User: A histidine sits among the helices at this site on a Bacillaceae 3-oxoacyl-[acyl-carrier protein] reductase, and I have a nanobody to edit against it.

Target: MVDHTEEEWEQMIKGNLDAVFHLLKLTVPAMRSQQFGRIVNYGFQSANTAAGWINRAAFSAAKVGLVSLTKSIAYEEAEHGITANMVCPGDIIGEMKEATILESRKKHDPYTPIGRSGTGEDIARMVLFFCENKSDMITGTVVDVNGGLDVIHQQRK

Starting nanobody: QVQLVESGGGSVQAGGSLRLSCAASGSIFRILVMGWYRQAPGKQRELVAAIFLADVTFYADFVKGRFTISRDNAKNTVYLQMNSLKPEDTAVYYCKAFGITRENLDSIDYYWGQGTQVTVSS

Predicted structure:
């Protein structure tokens, strides 16, 4: 953390928390007017438990703050037919964001419990589900979509 | 870096029309949202209109069909066609954009233009 420059800190807060706040201020009034909205924010693996990230403290701090903001909006705006949720992918390298599940199944990933890398399709399917009209009961939820990463309490060896 | 340049402001009589433009330039990978805000003297800056990907638009209630927002994705430019202008539309109009740069694909940044004056006379 102490090796972060002040500019790196500010950039991570601006891009991962402040920008979302500003987009919500732009979009929520329209959602209220139509009495319908679906907000899906992106987190990171284990953001809901306030996980840190080695060498990325500013990014993880911003995303943990976004967890709290997501839950606040979810509660406050529920009466207006608006839901707010967060999807937390595992590691998806930029090119894999455009890969299909079928493509990912052709490659073994020994670090993911289900045996394959996450893809943009994995995330998109969750986003679409949250956006359905019938998904109104689901709000304030933070979901990991990572194939079982970090679900086990690590025992000391 | 990213720069937003507004143009098209000026003076017009009530009932007249103006067309504002805002061009984005710099190291932009993708612009997600562009919009217009305005600020009259002694008042807070307020949203006028915004356009999202897929050309989904939003208008403030005071617009009431008088203004139309559009964009040219190839030029990273947003337009605000303002018709039936009223003296109460007098303000500095600011362009705002939300985008992703090529240097940081996992973060959204936002940018403001310098503002352009719109003056509507009785």
């Amino acid at each position: 953390m102490v090796d972060h420059t002040e500019e790196e800190w500010e950039q991570m807060i601006k891009g991962n928390l402040d920008a979302v706040f500003h987009l919500l201020k732009l979009t929520v009034p329209a959602m209220r007017s139509q009495q319908f909205g679906r907000i899906v924010n992106y987190g990171f693996q284990s953001a809901n438990t306030a996980a840190g990230w080695i060498n990325r403290a500013a990014f993880s701090a911003a995303k943990v703050g976004l967890v709290s903001l997501t839950k606040s909006i979810a509660y406050e705006e529920a009466e207006h037919g608006i839901t707010a949720n967060m999807v937390c992918p595992g590691d998806i390298i930029g090119e894999m964001k455009e890969a299909t599940i079928l493509e990912s199944r052709k490659k073994h990933d020994p670090y993911t419990p289900i045996g394959r890398s996450g893809t943009g399709e994995d995330i998109a399917r969750m986003v679409l589900f949250f956006c359905e009209n019938k998904s109104d009961m689901i709000t304030g939820t933070v979901v990991d979509v990572n194939g079982g990463l970090d679900v086990i309490h690590q025992q000391r060896k | 870096q990213v720069q937003l340049v507004e143009s098209g402001g000026g003076s017009v009589q009530a009932g007249g029309s103006l067309r504002l433009s805002c061009a984005a330039s710099g190291s932009i990978f993708r612009i997600l949202v562009m919009g217009w805000y305005r600020q009259a003297p002694g008042k807070q800056r307020e949203l006028v209109a915004a356009i999202f990907l897929a050309d989904v638009t939003f208008y403030a209630d005071f617009v009431k069909g008088r203004f139309t927002i559009s964009r040219d994705n190839a030029k990273n430019t947003v337009y605000l066609q303002m018709n039936s202008l009223k003296p109460e539309d007098t303000a500095v109009y600011y362009c705002k954009a939300f985008g992703i740069t090529r240097e940081n694909l996992d973060s959204i940044d936002y940018y403001w233009g310098q503002g352009t004056q719109v003056t509507v006379s009785s």

Numbering is sequential along each chain, not by an antibody scheme. What are your answers based on?

Model: Every structure and binding outcome here is computed, not measured. Each variant is compared with the baseline, the best design so far.

User: The starting nanobody has no reliable pose, so its contacts are unknown. Does Y110N, in CDR3, weaken its hold?

Model: Yes, the predicted hold is reduced. The variant has no reliable pose either, so contacts cannot explain why. Y110 stays.

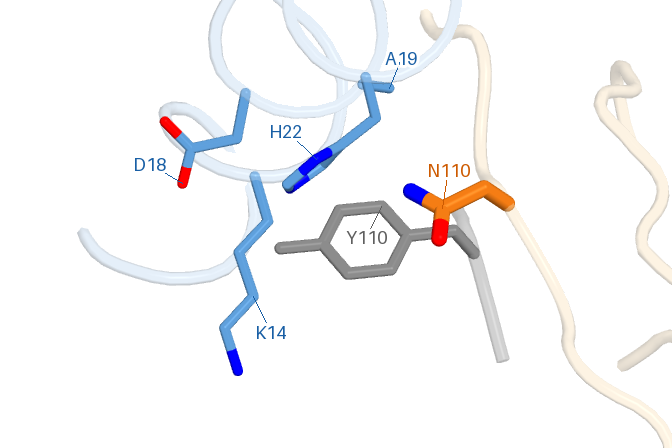
Y110N near target K14, D18, A19 and H22, with the old side chain gray, the new one orange and target residues blue. Dashes in these pictures mark polar contacts in a single prediction; the text counts only contacts that most of the models share.

User: With the old contacts still unknown, does the binder attach better after F58N in CDR2 plus K96R and N104D in CDR3?

Model: Yes, it is predicted to attach better, and a pose emerges. N58 hydrogen-bonds to the backbone of target L26, R96 rests against target H22, and D104 makes no lasting contact. The first two may help seat the binder, but no edit is isolated. All three enter the baseline.

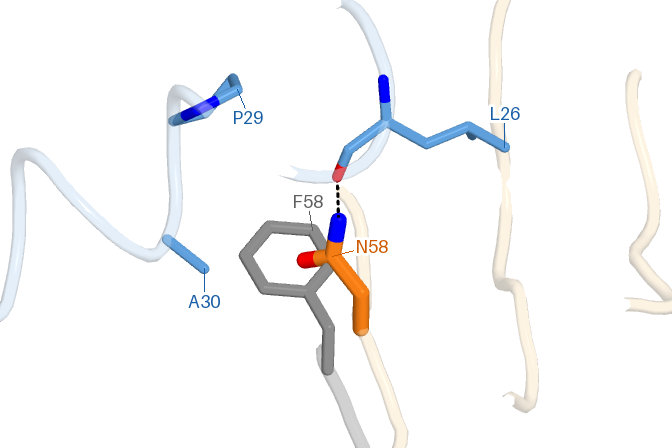
F58N with target L26, P29 and A30.

User: Binder F98, in CDR3, lies against target H22, L23 and L26. Does F98M bind more tightly or more loosely?

Model: Far more loosely, by prediction, with no dependable pose. Methionine is hydrophobic too, but probably cannot replace a flat, rigid ring on this patch. F98 stays.

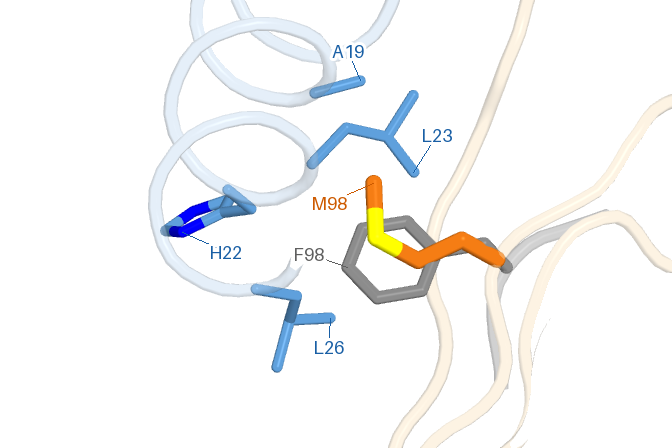
F98M with target A19, H22, L23 and L26.

User: CDR3's D109 forms a salt bridge with target K14. Can I order D109T without losing binding?

Model: Yes, predicted binding holds about steady. T109 only grazes target K14, G15 and A19, so the salt bridge seems dispensable. With no clear gain, the baseline keeps D109.

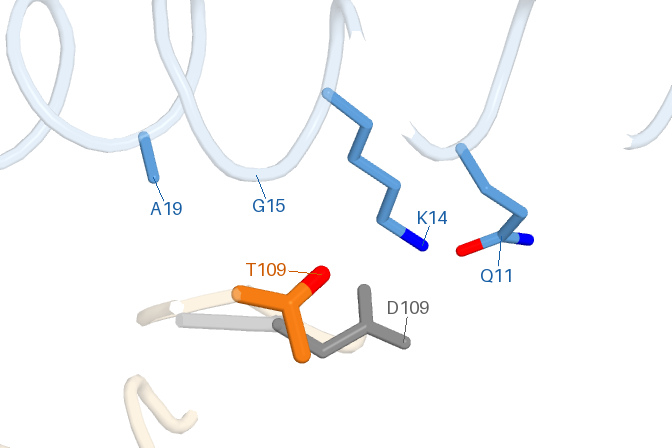
D109T with target Q11, K14, G15 and A19.

User: In CDR2, F52 contacts target L26 and T27. In CDR3, F98 covers target H22, L23 and L26, and S107 brushes G15 and N16. Is F52Y with F98Y and S107G deleterious?

Model: Yes, the prediction is severely worse, and the pose becomes uncertain. New hydroxyls may sit poorly against leucines, but blame cannot be divided among the edits. None is kept.

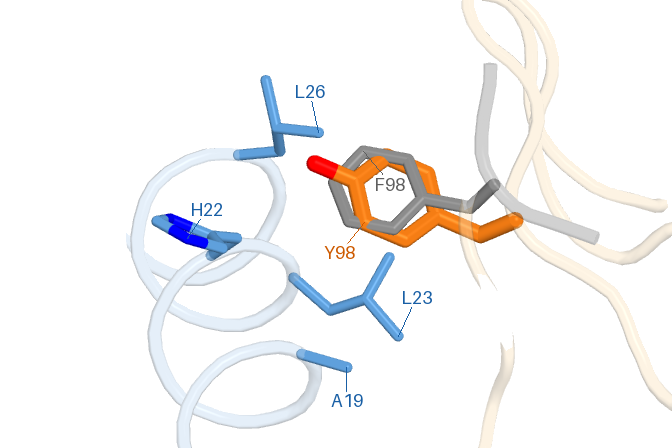
F98Y with target A19, H22, L23 and L26.

User: CDR1's V33 skims target L23 and L26, and F98 covers the same patch as before. Y110 lies against target K14, D18, A19 and H22, hydrogen-bonding to H22 and, through its backbone, to K14. Should V33G with F98Y and Y110Q bind worse than the baseline?

Model: Yes, it is expected to bind worse. G33 has no stable contact, Y98 keeps H22 and L23 but not L26, and Q110 only touches A19 and bonds to K14's backbone. Binder F52 gains target L23 and N58 leans on L26, while R96 leaves H22 and binder D106 loses its salt bridge to target K97. Thinner coverage of H22 may contribute. The baseline stands.

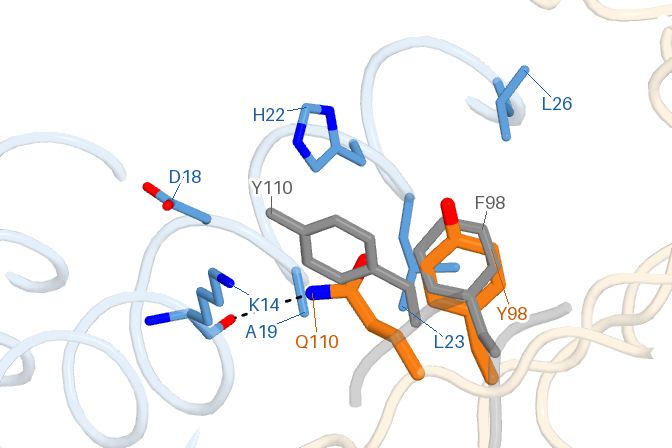
Y110Q and F98Y with target K14, D18, A19, H22, L23 and L26.

User: G99, in CDR3, has no regular contact with the target. Does G99L reduce the hold?

Model: No, the modelled hold becomes firmer, and L99 joins the baseline. The contacts don't explain it: L99 makes no lasting contact, Y110 loses its backbone bond to K14, and binder E103 approaches the similarly charged target E98. Replacing glycine may stiffen the loop usefully.

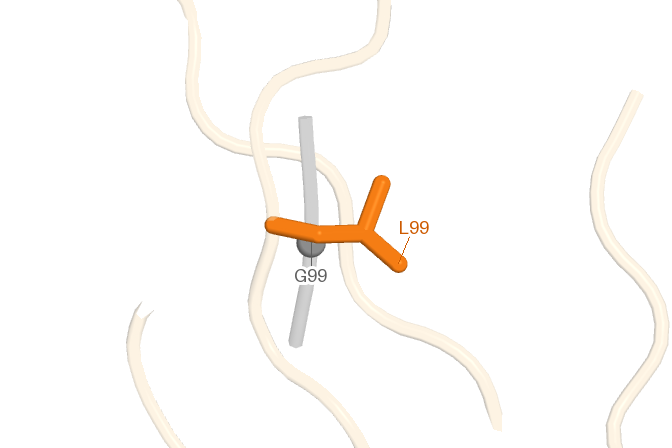
G99L, with no target residue close enough to draw.

User: F52 contacts target L26 and T27, CDR3's D106 pairs with K97, and Y110 spans K14, D18, A19 and H22. Does the binder attach better after F52L, D106V and Y110S?

Model: No, it is predicted to attach far less well, without a trustworthy pose. Two aromatic rings and a salt bridge go at once, and any could matter. These edits are dropped.

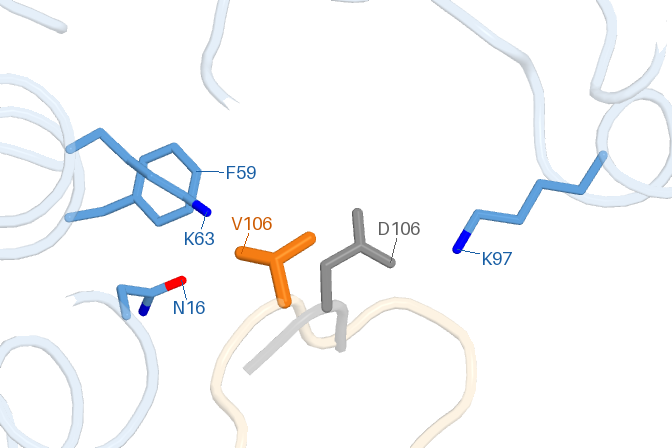
D106V laid onto the earlier design's pose, with target N16, F59, K63 and K97.

User: F98 now touches target H22 and L23. Is F98G tighter or looser than the baseline?

Model: Much looser in the prediction, and no convincing pose remains. Removing the side chain presumably leaves a gap over those residues. F98 stays.

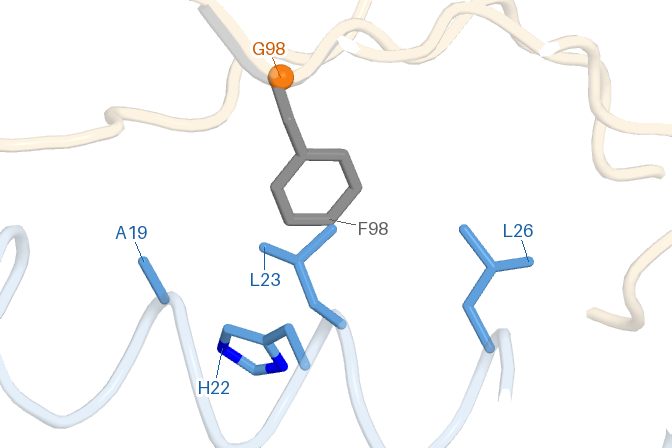
F98G laid onto the earlier design's pose, with target A19, H22, L23 and L26.

User: CDR3's E103 sits near target E98, both negative. Can I order E103D without losing binding?

Model: Yes, binding is expected to stay about the same. The shorter D103 has no persistent contact, and Y110 regains its backbone bond to K14. The charge repulsion apparently costs little, and E103 remains.

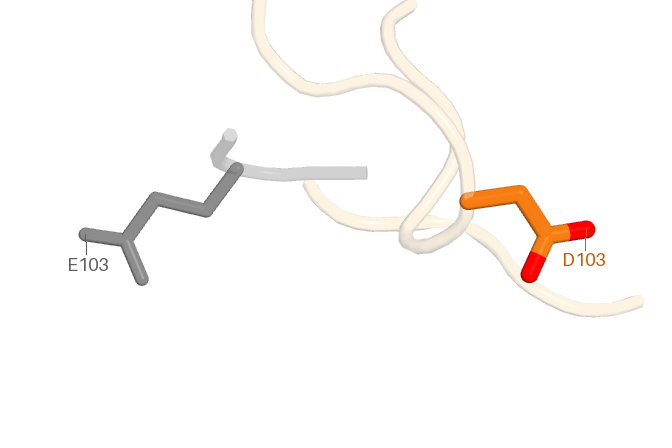
E103D, with the old binder laid onto the new pose and no target residue close enough to draw.

User: F52 rests on target L26 and T27. Is F52P deleterious?

Model: Yes, strongly so in the prediction. P52 loses steady contact, though binder V33 settles against target L23. Proline lacks the ring's reach and may also distort CDR2. F52 stays.

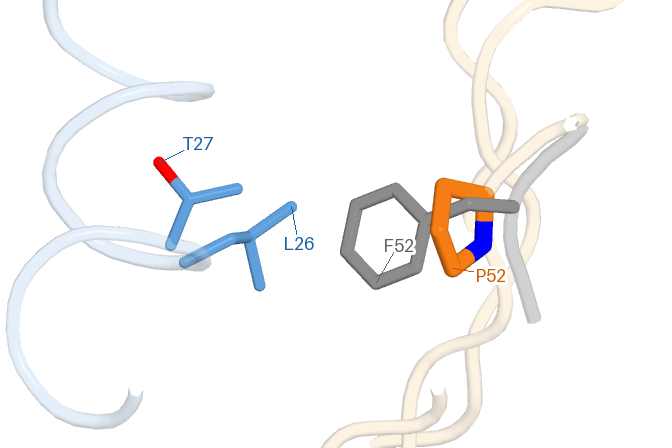
F52P with target L26 and T27.

User: With L99 in place and F98 against target H22 and L23, should F98M bind worse than the baseline?

Model: Yes, it is predicted to bind far worse, again with no reliable pose. The same result in two backgrounds suggests that shape matters here as well as hydrophobicity. The baseline is unchanged.

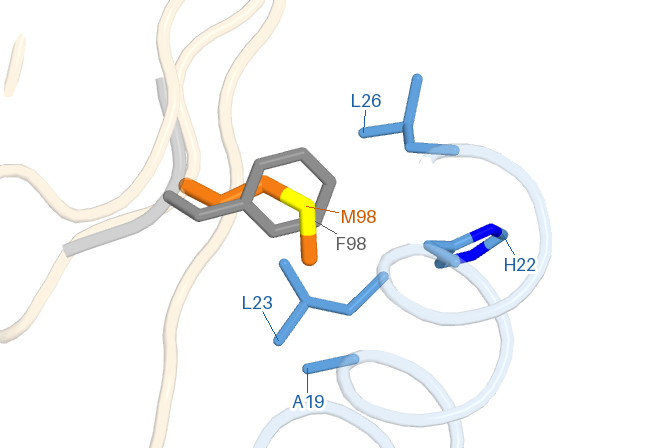
F98M with target A19, H22, L23 and L26.

User: Y110 lies across target K14, D18, A19 and H22, and hydrogen-bonds to H22. Does Y110S alone reduce the hold?

Model: Yes, the computed hold drops sharply and the pose is unresolved. Serine keeps a hydroxyl but probably lacks the length to reach H22 and the surface to cover the helix. Y110 stays.

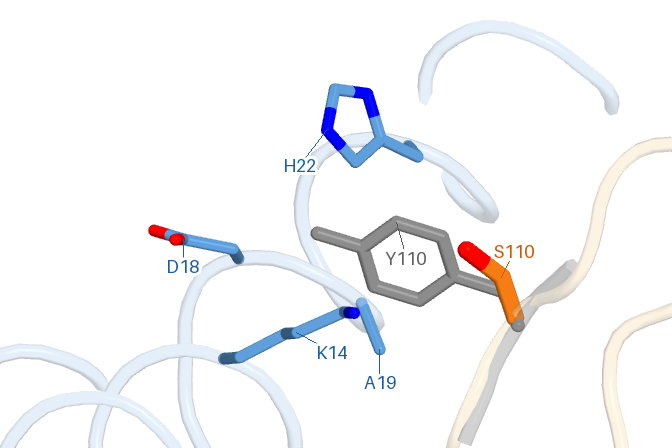
Y110S with target K14, D18, A19 and H22.

User: S107 touches target G15 and hydrogen-bonds to N16. Does the binder attach better after S107G alone?

Model: Yes, it is predicted to attach better. G107 bonds to N16 through its backbone, while binder D106 gains a salt bridge with target R56 and rests against F59. Glycine may let the loop settle closer, which suggests the tyrosine edits drove its earlier combination's poor result. G107 enters the baseline.

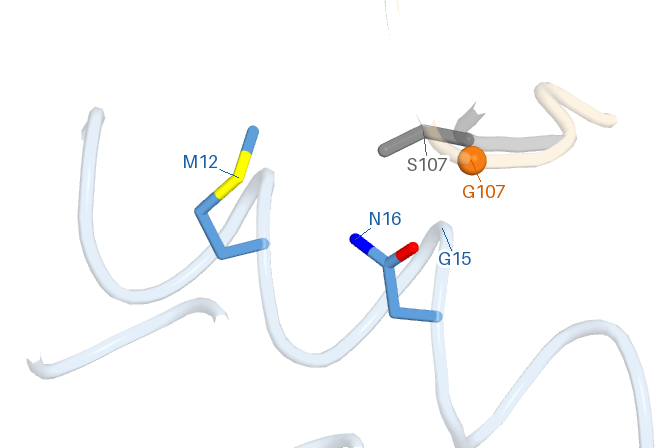
S107G with target M12, G15 and N16.

User: CDR3's I108 touches target A19 and makes a backbone-to-backbone hydrogen bond with G15. Is I108L tighter or looser?

Model: Looser, by prediction. L108 keeps A19 but loses the G15 bond, binder G107 loses its N16 bond, and A50 leaves target L26. R96 gains a hydrogen bond to H22, and binder F98 and L105 reach target L26 and Y42 respectively, evidently without compensating. Isoleucine's branching near the backbone may hold the loop in register. I108 stays.

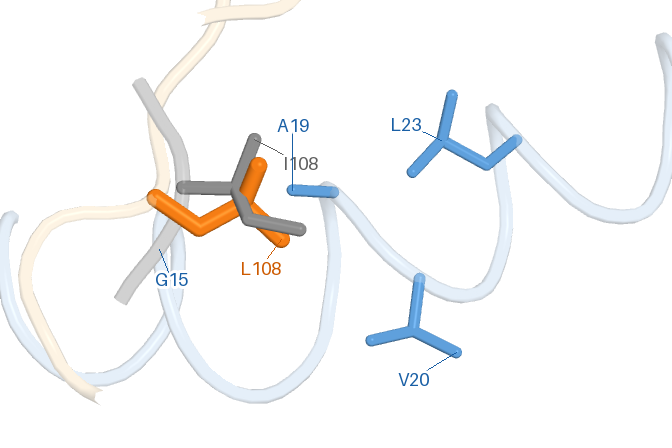
I108L with target G15, A19, V20 and L23.

User: Which design comes out best overall?

Model: The one carrying F58N, K96R, G99L, N104D and S107G. It is predicted to bind far better than the start, with moderate confidence in its interface.

Final nanobody: QVQLVESGGGSVQAGGSLRLSCAASGSIFRILVMGWYRQAPGKQRELVAAIFLADVTNYADFVKGRFTISRDNAKNTVYLQMNSLKPEDTAVYYCRAFLITREDLDGIDYYWGQGTQVTVSS

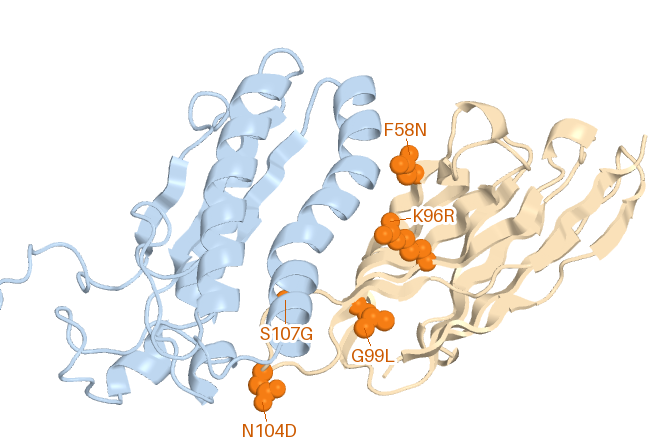
The final complex, with the target pale blue, the binder pale orange and side chains that differ from the start as orange spheres.

User: What does this target want from a binder?

Model: The predictions favor aromatic rings along the helical face around target H22. Binder Y110 spans K14, D18, A19 and H22, F98 covers H22 and L23, and F52 covers L26 and T27. Around them, R96 meets H22, framework L47 and CDR2's A50 press on L26, and N58 bonds to that leucine's backbone.

They also favor a CDR3 backbone close to target G15 and N16, with glycine at binder 107 and isoleucine at 108. Leucine beats glycine at 99, perhaps by shaping the loop. The acidic D106 suits target R56, though it is never edited alone, while the D109 salt bridge and the repulsion at E103 seem to matter little.

The changes to avoid, by these predictions, are methionine or glycine at binder 98, smaller polar residues at 110, proline at 52 and leucine at 108. Tyrosine at 52 or 98 is suspect, but appears only alongside other edits.